Substitutions in a nanobody against a plasmid stabilization protein

The target is a plasmid stabilization protein from Gammaproteobacteria: MQIEWLGKALNNLEEEISYIANDDPETARVVLQRIHDSLVLLRDNPALGQPGRIHGTRELIVPNTRYLIPYRVKPQIQQIQILRLFHTSRKLPKRW

The starting binder, a nanobody numbered sequentially along its chain, is: QVQLVESGGGSVQAGGSLRLSCAASGRIPSDGPMAWFRQAPGKERENVAVIIGESGFLYYAESVKGRFTISRDNAKNTVYLQMNSLKPEDTAVYYCAASDSSGIFRVRESYYDYWGQGTQVTVSS

In silico complex, binder last:
Amino acid sequence: MQIEWLGKALNNLEEEISYIANDDPETARVVLQRIHDSLVLLRDNPALGQPGRIHGTRELIVPNTRYLIPYRVKPQIQQIQILRLFHTSRKLPKRW
Amino acid sequence: QVQLVESGGGSVQAGGSLRLSCAASGRIPSDGPMAWFRQAPGKERENVAVIIGESGFLYYAESVKGRFTISRDNAKNTVYLQMNSLKPEDTAVYYCAASDSSGIFRVRESYYDYWGQGTQVTVSS
């Protein structure tokens, strides 16, 4: 399956990584690698995440980080859509 | 030294199709981002699509979703942009870009290290 980042999710990623890199560029690189590695696993196993808080979505917890990735599987077009990137230290919205 | 050379631009009527190619010479990380940008007359250059590796990590600008497809052939060191259902608003110089960084989606032009000279796409109504 192909991973497609939606615009809001990519904005979330760029904001979070820029925030980290401002003080610690090495940690920013490590966090990016962990996110990428989790998405490689997700691509090969679309059911890897938990059922999401929004109907029709799932949520992937990125190991050894504080990030949560809501996503949606579109099997008819062989696609996984990355919807958001949230930092779990913040209060997660009930709807997004 | 890395050089990017775009080709496949030209003129087409609205509703038509074009396929752009970007051949890279030199070393680009096989898992690094490559992208297409475009600049219409009087506008800032904007990201159109991004691909990381051949593994299908993709991003598309909202204005081109469903019409454009980015692909990459690492054996040929080439990235492509298939443009279907073209509109006059797609008229622009299209630029290929690549980064030394691996595994990172980037849409801001400041993250790209290498740029082609551009190829003109003109869509007439």
């Amino acid at each position: 399956m192909q991973i497609e980042w939606l615009g809001k999710a990519l904005n979330n990623l760029e904001e979070e990584i820029s925030y980290i890199a401002n003080d610690d560029p090495e940690t920013a690189r490590v966090v990016l690698q962990r996110i990428h590695d989790s998405l490689v696993l997700l691509r090969d196993n679309p059911a890897l995440g938990q059922p999401g808080r929004i109907h029709g979505t799932r949520e992937l917890i990125v190991p050894n980080t504080r990030y949560l990735i809501p996503y949606r599987v579109k099997p008819q077009i062989q696609q996984i859509q990355i919807l958001r990137l949230f930092h779990t230290s913040r209060k997660l919205p009930k709807r997004w | 030294q890395v050089q990017l050379v775009e080709s496949g631009g030209g003129s087409v009527q609205a509703g038509g199709s074009l396929r752009l190619s970007c051949a890279a010479s030199g070393r680009i990380p096989s898992d690094g981002p490559m992208a297409w940008f475009r600049q219409a007359p009087g506008k800032e250059r904007e990201n159109v699509a991004v691909i990381i590796g051949e593994s299908g990590f993709l991003y598309y600008a909202e204005s081109v979703k469903g019409r454009f497809t980015i692909s990459r052939d690492n054996a040929k060191n080439t990235v492509y942009l298939q443009m279907n259902s073209l509109k006059p608003e797609d008229t622009a110089v299209y630029y290929c870009a690549a980064s030394d960084s691996s595994g990172i989606f980037r849409v801001r032009e400041s993250y790209y290290d290498y740029w082609g000279q551009g190829t003109q796409v003109t869509v007439s109504s």

All structures and binding outcomes here come from computation, and none is a measurement.

Does S55D+L58I+Y59G leave predicted binding better or worse than in the starting design? In the binder's CDR2 loop, S55 hydrogen-bonds to target R43, L58 touches target Q2 and makes backbone hydrogen bonds with I3 and W5, and Y59 rests against target L10. Predicted binding is worse, and no reliable pose emerges. Losing the tyrosine ring could uncover L10, though any of the three substitutions may be responsible.

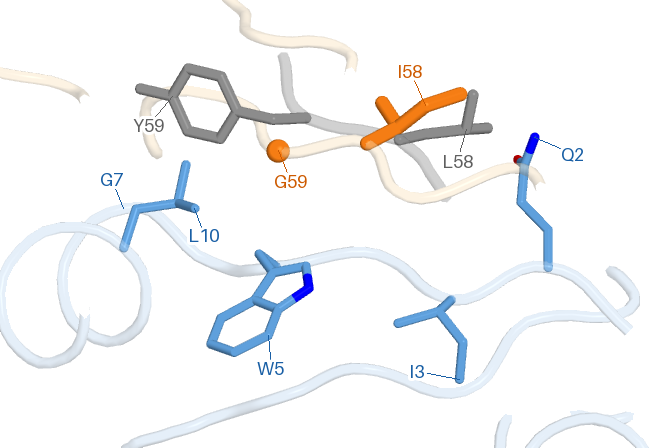
L58I and Y59G near target Q2, I3, W5 and L10, with old side chains gray, new ones orange and target residues blue. Only one of the repeated predictions is pictured each time, with dashes for its possible hydrogen bonds; the text goes by what most predictions agree on, which may be fewer bonds.

Should I104V+F105L+Y111A be considered a gain-of-binding design? In the binder's CDR3 loop, I104 contacts target L32, F105 lies against target W5 and L10, and Y111 grazes target S18. No, it is predicted to lose binding. Its placement is uncertain, and the substitutions cannot be judged separately, so the starting design stays.

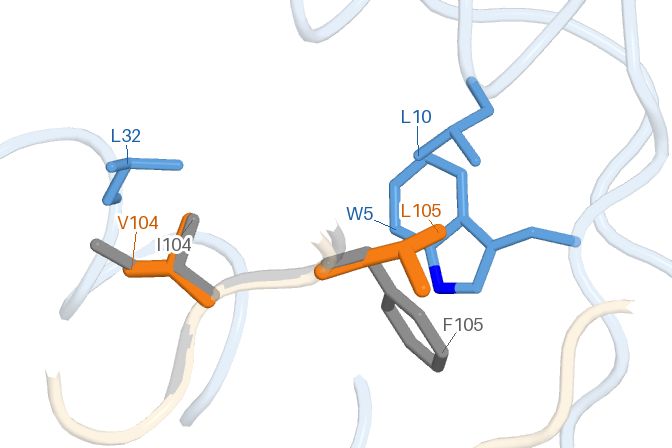
F105L and I104V, overlaid on the earlier pose, with target W5, L10 and L32.

Does G103L+F105P+V107S reduce how well the binder is expected to hold onto the target? In CDR3, G103 only brushes target H36, F105 covers target W5 and L10, and V107 touches L10 while its backbone hydrogen-bonds to target E14. No, the predicted hold becomes firmer, and this is now the best design so far.

The new L103 reaches target L32, Q33 and H36, P105 keeps contact with W5, and S107 adds a side-chain hydrogen bond to E14. Binder I104 also gains target L13, while S55 loses its side-chain bond to target R43 and G56 its backbone bond to target I3. Leucine may cover helix surface that glycine left bare, and proline may stiffen the loop, but the gain belongs to the three together.

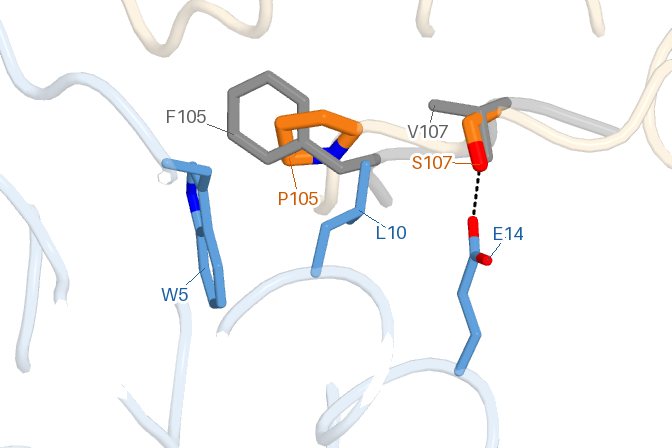
F105P and V107S beside target W5, L10 and E14.

Does F57L help or hurt? The ring of F57, in the binder's CDR2, nestles among target I3, H36, L39 and V40. It hurts predicted binding badly, leaving no dependable pose. Leucine is also hydrophobic, but it is smaller and not flat, so it probably fills this space between strand and helix less well.

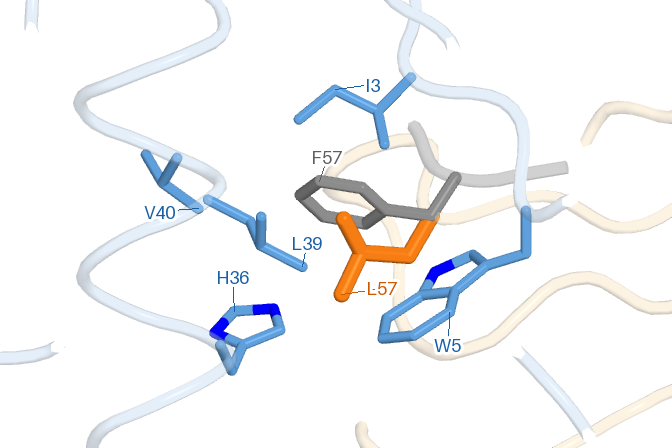
F57L among target I3, W5, H36, L39 and V40.

Is modelled binding better or worse with L58N+L103H+I104L than in the best design so far? Binder L58 runs along the target's first strand, L103 meets target L32, Q33 and H36, and I104 now touches target W5, L13, L32 and H36. It is predicted to be far worse, with no settled placement. Two leucines become polar and an isoleucine changes shape, which could disturb the packing of both loops.

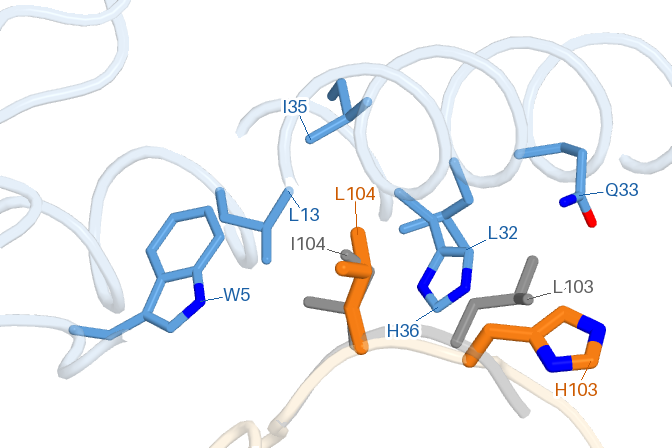
I104L and L103H near target W5, L13, L32, Q33 and H36.

Does L103I count as a gain of binding? Binder L103 lies along the target helix at L32, Q33 and H36. No, the predicted loss is large, and the pose becomes uncertain. Isoleucine is the same size as leucine but branches closer to the backbone, so shape seems to matter here as well as hydrophobicity.

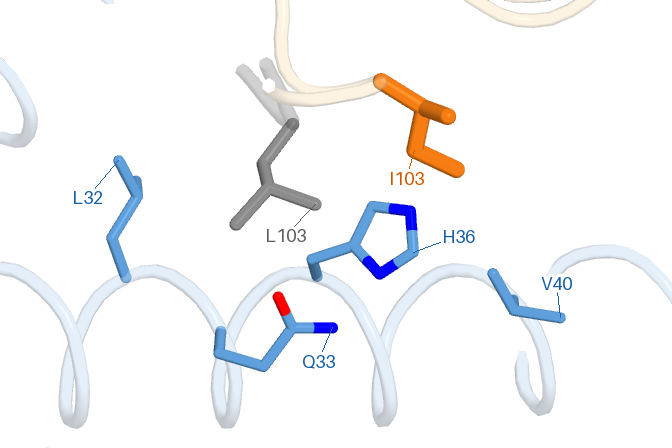
L103I beside target L32, Q33, H36 and V40.

Does P29S loosen the binder's hold? P29 sits in the binder's CDR1 and makes no lasting contact with the target. No, the modelled hold becomes firmer, and P29S is carried forward. Serine makes no lasting contact either, so the contacts do not explain the gain.

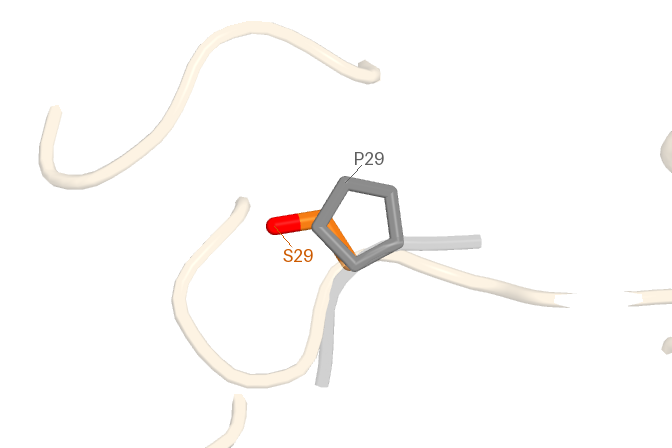
P29S, with no target residue close enough to draw.

Is F57W a help or a hindrance? Binder F57 occupies the space lined by target I3, H36, L39 and V40. It is a major hindrance to predicted binding. Tryptophan keeps target H36 and L39 and touches W5, but loses I3 and V40. Since the smaller leucine also fares badly, the site appears closely matched to phenylalanine.

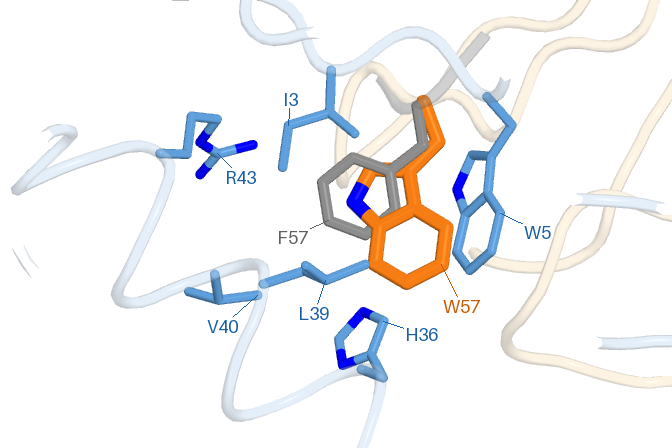
F57W among target I3, W5, H36, L39 and V40.

Does I52L leave computed binding better or worse than in the best design so far? I52 lies in the binder's CDR2 without consistently touching the target. Predicted binding is better, and the substitution is kept.

Leucine makes no consistent contact either. Elsewhere, binder R106 gains a salt bridge with target E14, binder S107 loses its backbone bond to E14, and binder Y59 loses touch with target L6 and G7. The benefit is presumably indirect, perhaps a change in how the loops settle.

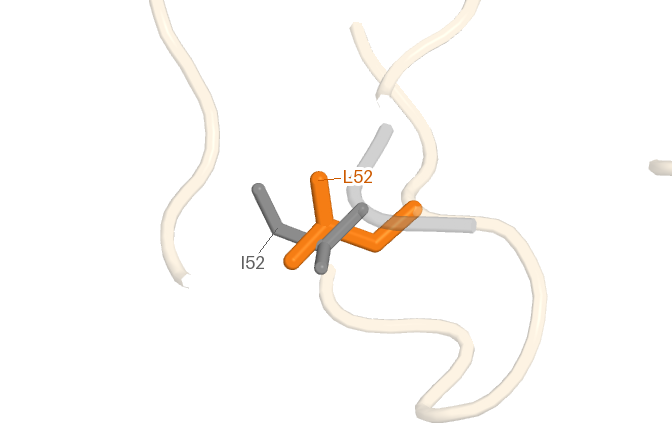
I52L, with no target residue within drawing range.

Should L58Q be considered a gain-of-binding substitution? The side chain of binder L58 now rests on target Q2 and E4, and its backbone pairs with target I3 and W5. No, it is predicted to lose much of its binding, and no trustworthy pose remains. Glutamine could make the same backbone bonds, so the side chain evidently matters. Leucine's particular shape may cover the nonpolar stems of Q2 and E4 and shelter the pairing.

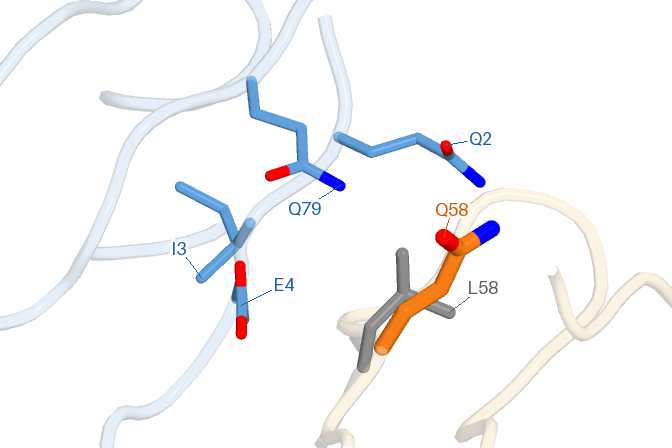
L58Q, overlaid on the earlier pose, with target Q2, I3, E4 and Q79.

Does Y111W weaken the modelled hold on the target? Y111, in the binder's CDR3, now just skims target E14. Yes, the predicted hold is reduced. Tryptophan makes no persistent target contact, and although binder R108 gains a salt bridge with E14, the design still falls behind. The contacts offer no clear reason.

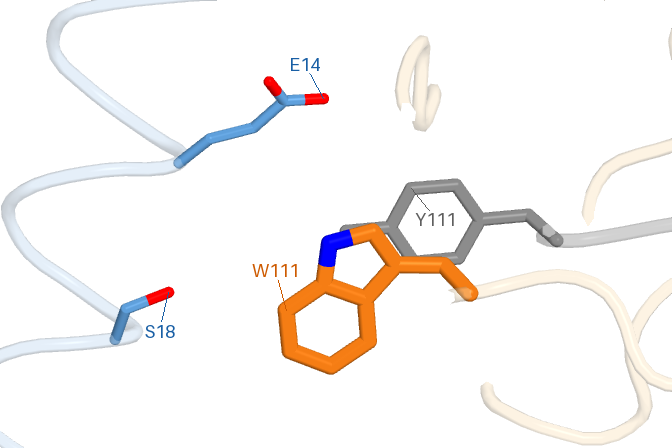
Y111W near target E14 and S18.

Does P105K help or hurt? Binder P105 now sits against target W5 and L10. It hurts greatly in the prediction, and the binder has no clear placement. Both proline and the original phenylalanine offer this patch a nonpolar ring, whereas lysine brings a flexible, charged chain that probably suits it poorly.

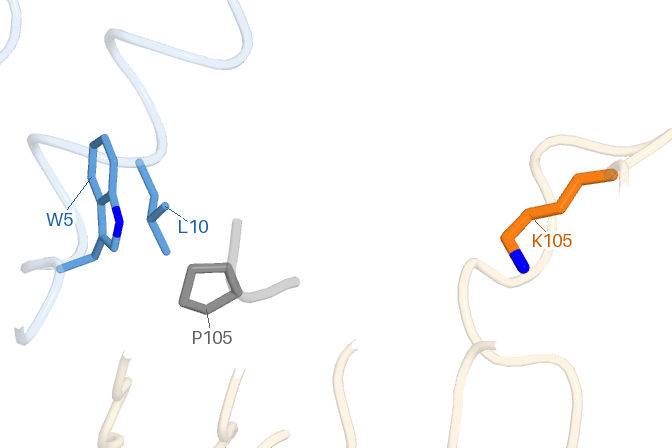
P105K, overlaid on the earlier pose, with target W5 and L10.

Is S55K+F57Y+P105L predicted to bind better or worse than the best design so far? The backbone of binder S55 hydrogen-bonds to target R43, F57 sits among target I3, H36, L39 and V40, and P105 contacts target W5 and L10. It is expected to bind far worse, and its pose is unresolved. Lysine might be repelled by R43, tyrosine adds a hydroxyl to a largely nonpolar site, and leucine removes proline's restraint. Any of these could contribute.

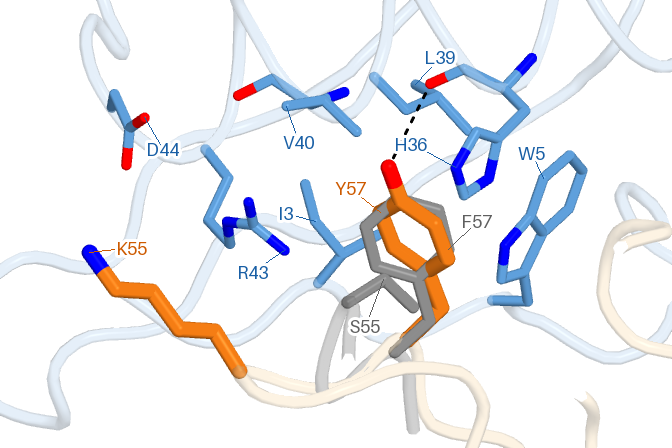
F57Y and S55K near target I3, H36, L39, V40 and R43.

Is G56K+P105L+R106P a gain-of-binding design? Binder G56 lightly touches target I3, P105 meets target W5 and L10, and R106 forms a salt bridge with target E14. No, predicted binding drops sharply, with no reliable pose. Proline cannot make that salt bridge, and all three substitutions alter backbone freedom, so the cause cannot be narrowed to one.

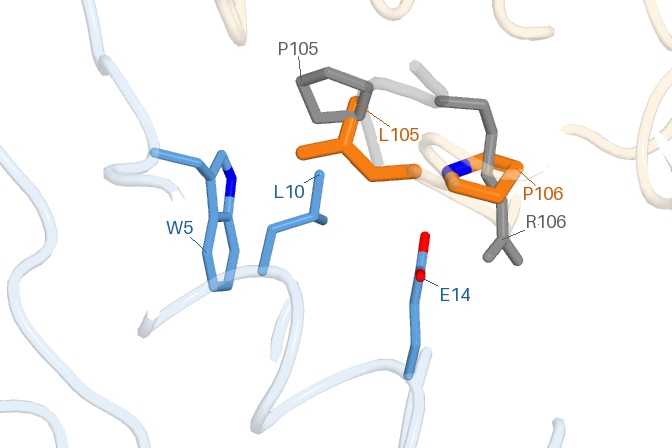
P105L and R106P beside target W5, L10 and E14.

Does G56D+R106Y+Y111S reduce the binder's grip? Binder G56 grazes target I3, R106 pairs with the charge of target E14, and Y111 brushes E14. Yes, the computed grip is reduced.

D56 now contacts target V40 and R43, Y106 hydrogen-bonds to target H36 and through its backbone to E14, and S111 has no stable contact. Binder S107 regains its backbone bond to E14, but S55 loses its bond to R43 and L58 its contact with target E4. The new contacts may not make up for these losses and the missing salt bridge.

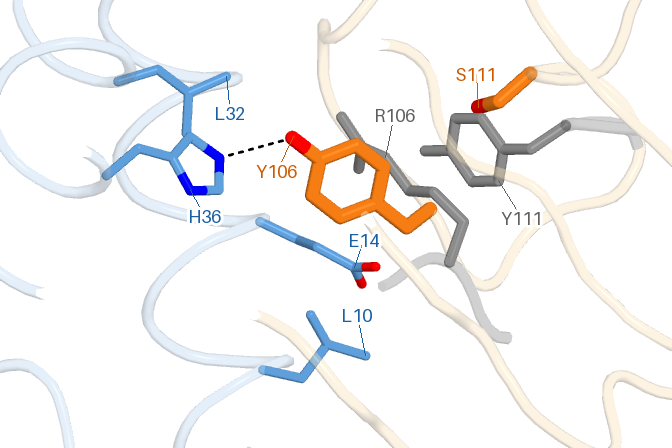
R106Y and Y111S near target L10, E14, L32 and H36.

Does F57Y+L103F+Y111D help or hurt? Binder F57 touches target I3, H36, L39 and V40, L103 touches target L32, Q33 and H36, and Y111 lies at the edge of target E14. It hurts predicted binding severely.

The pose shifts, with Y57 keeping only I3 and L39, F103 keeping only H36, and D111 placing a negative charge near the negative E14. Binder Y60 loses contact with target E4, and the salt bridges from binder K65 to E4 and binder R106 to E14 disappear. Extra bulk and charge repulsion plausibly combine to displace the binder.

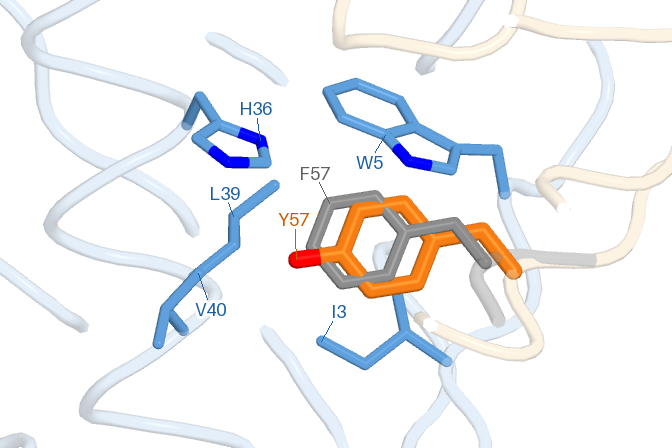
F57Y among target I3, W5, H36, L39 and V40.

Does F57N leave expected binding better or worse than in the best design so far? Binder F57 spans from target I3 on the strand to H36, L39 and V40 on the helix. Predicted binding is far worse, and no definite pose is found. Asparagine is small and polar, so it probably leaves these mostly nonpolar residues uncovered.

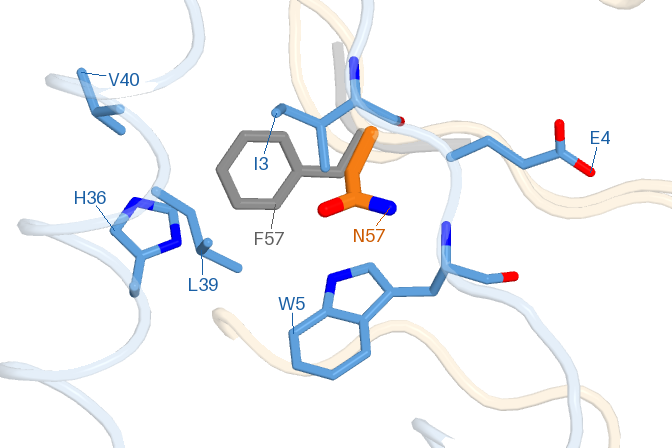
F57N, overlaid on the earlier pose, with target I3, W5, H36, L39 and V40.

Should L58K be considered a gain of binding? Binder L58 lies over target Q2 and E4, with backbone bonds to I3 and W5. No, the predicted loss is large, and the placement is uncertain. A positive charge near E4 might look attractive, but lysine, like glutamine, probably cannot reproduce leucine's compact nonpolar fit.

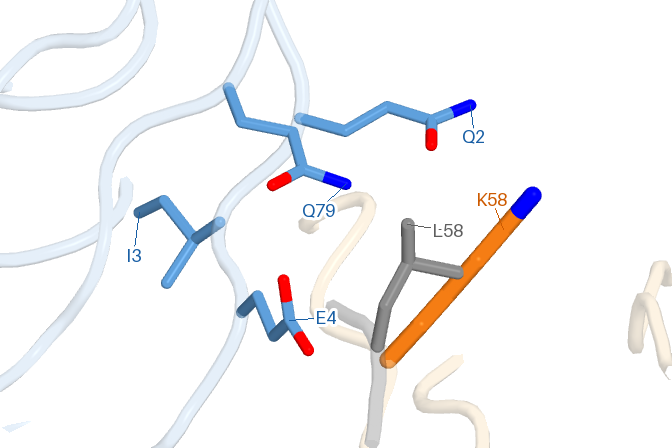
L58K beside target Q2, I3, E4 and Q79.

The best design overall carries P29S+I52L+G103L+F105P+V107S. It is predicted to bind far better than the starting design, with a confidently modelled interface. Its sequence is: QVQLVESGGGSVQAGGSLRLSCAASGRISSDGPMAWFRQAPGKERENVAVILGESGFLYYAESVKGRFTISRDNAKNTVYLQMNSLKPEDTAVYYCAASDSSLIPRSRESYYDYWGQGTQVTVSS

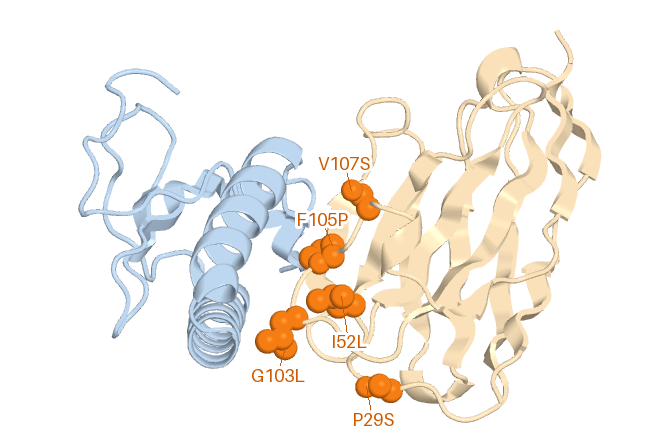
The final complex, with the target pale blue, the binder pale orange and side chains that differ from the start as orange spheres.

For this target, the predictions favor a CDR2 that pairs with the first strand and fits closely against the neighboring helix. Binder position 57 needs phenylalanine against target I3, H36, L39 and V40, and position 58 needs leucine over target Q2 and E4, with backbone bonds to I3 and W5. Around them, binder S55 bonds to target R43, Y59 covers target L10, and framework residues Y60 and K65 meet target E4.

In CDR3, the predictions favor nonpolar side chains of particular shapes: leucine at 103 against target L32, Q33 and H36, isoleucine at 104 against target L10 and L13, and proline at 105 against target W5 and L10. Binder R106 supplies a positive partner for target E14. Binder S107, which arrives with L103 and P105, is retained, and S29 and L52 each improve predicted binding without steady target contact.

The predictions argue against smaller, larger or polar residues at binder position 57, polar or charged ones at 58, isoleucine at 103, and lysine at 105 or tryptophan at 111. A negative charge close to target E14 also looks unwise, though it is seen only alongside other substitutions.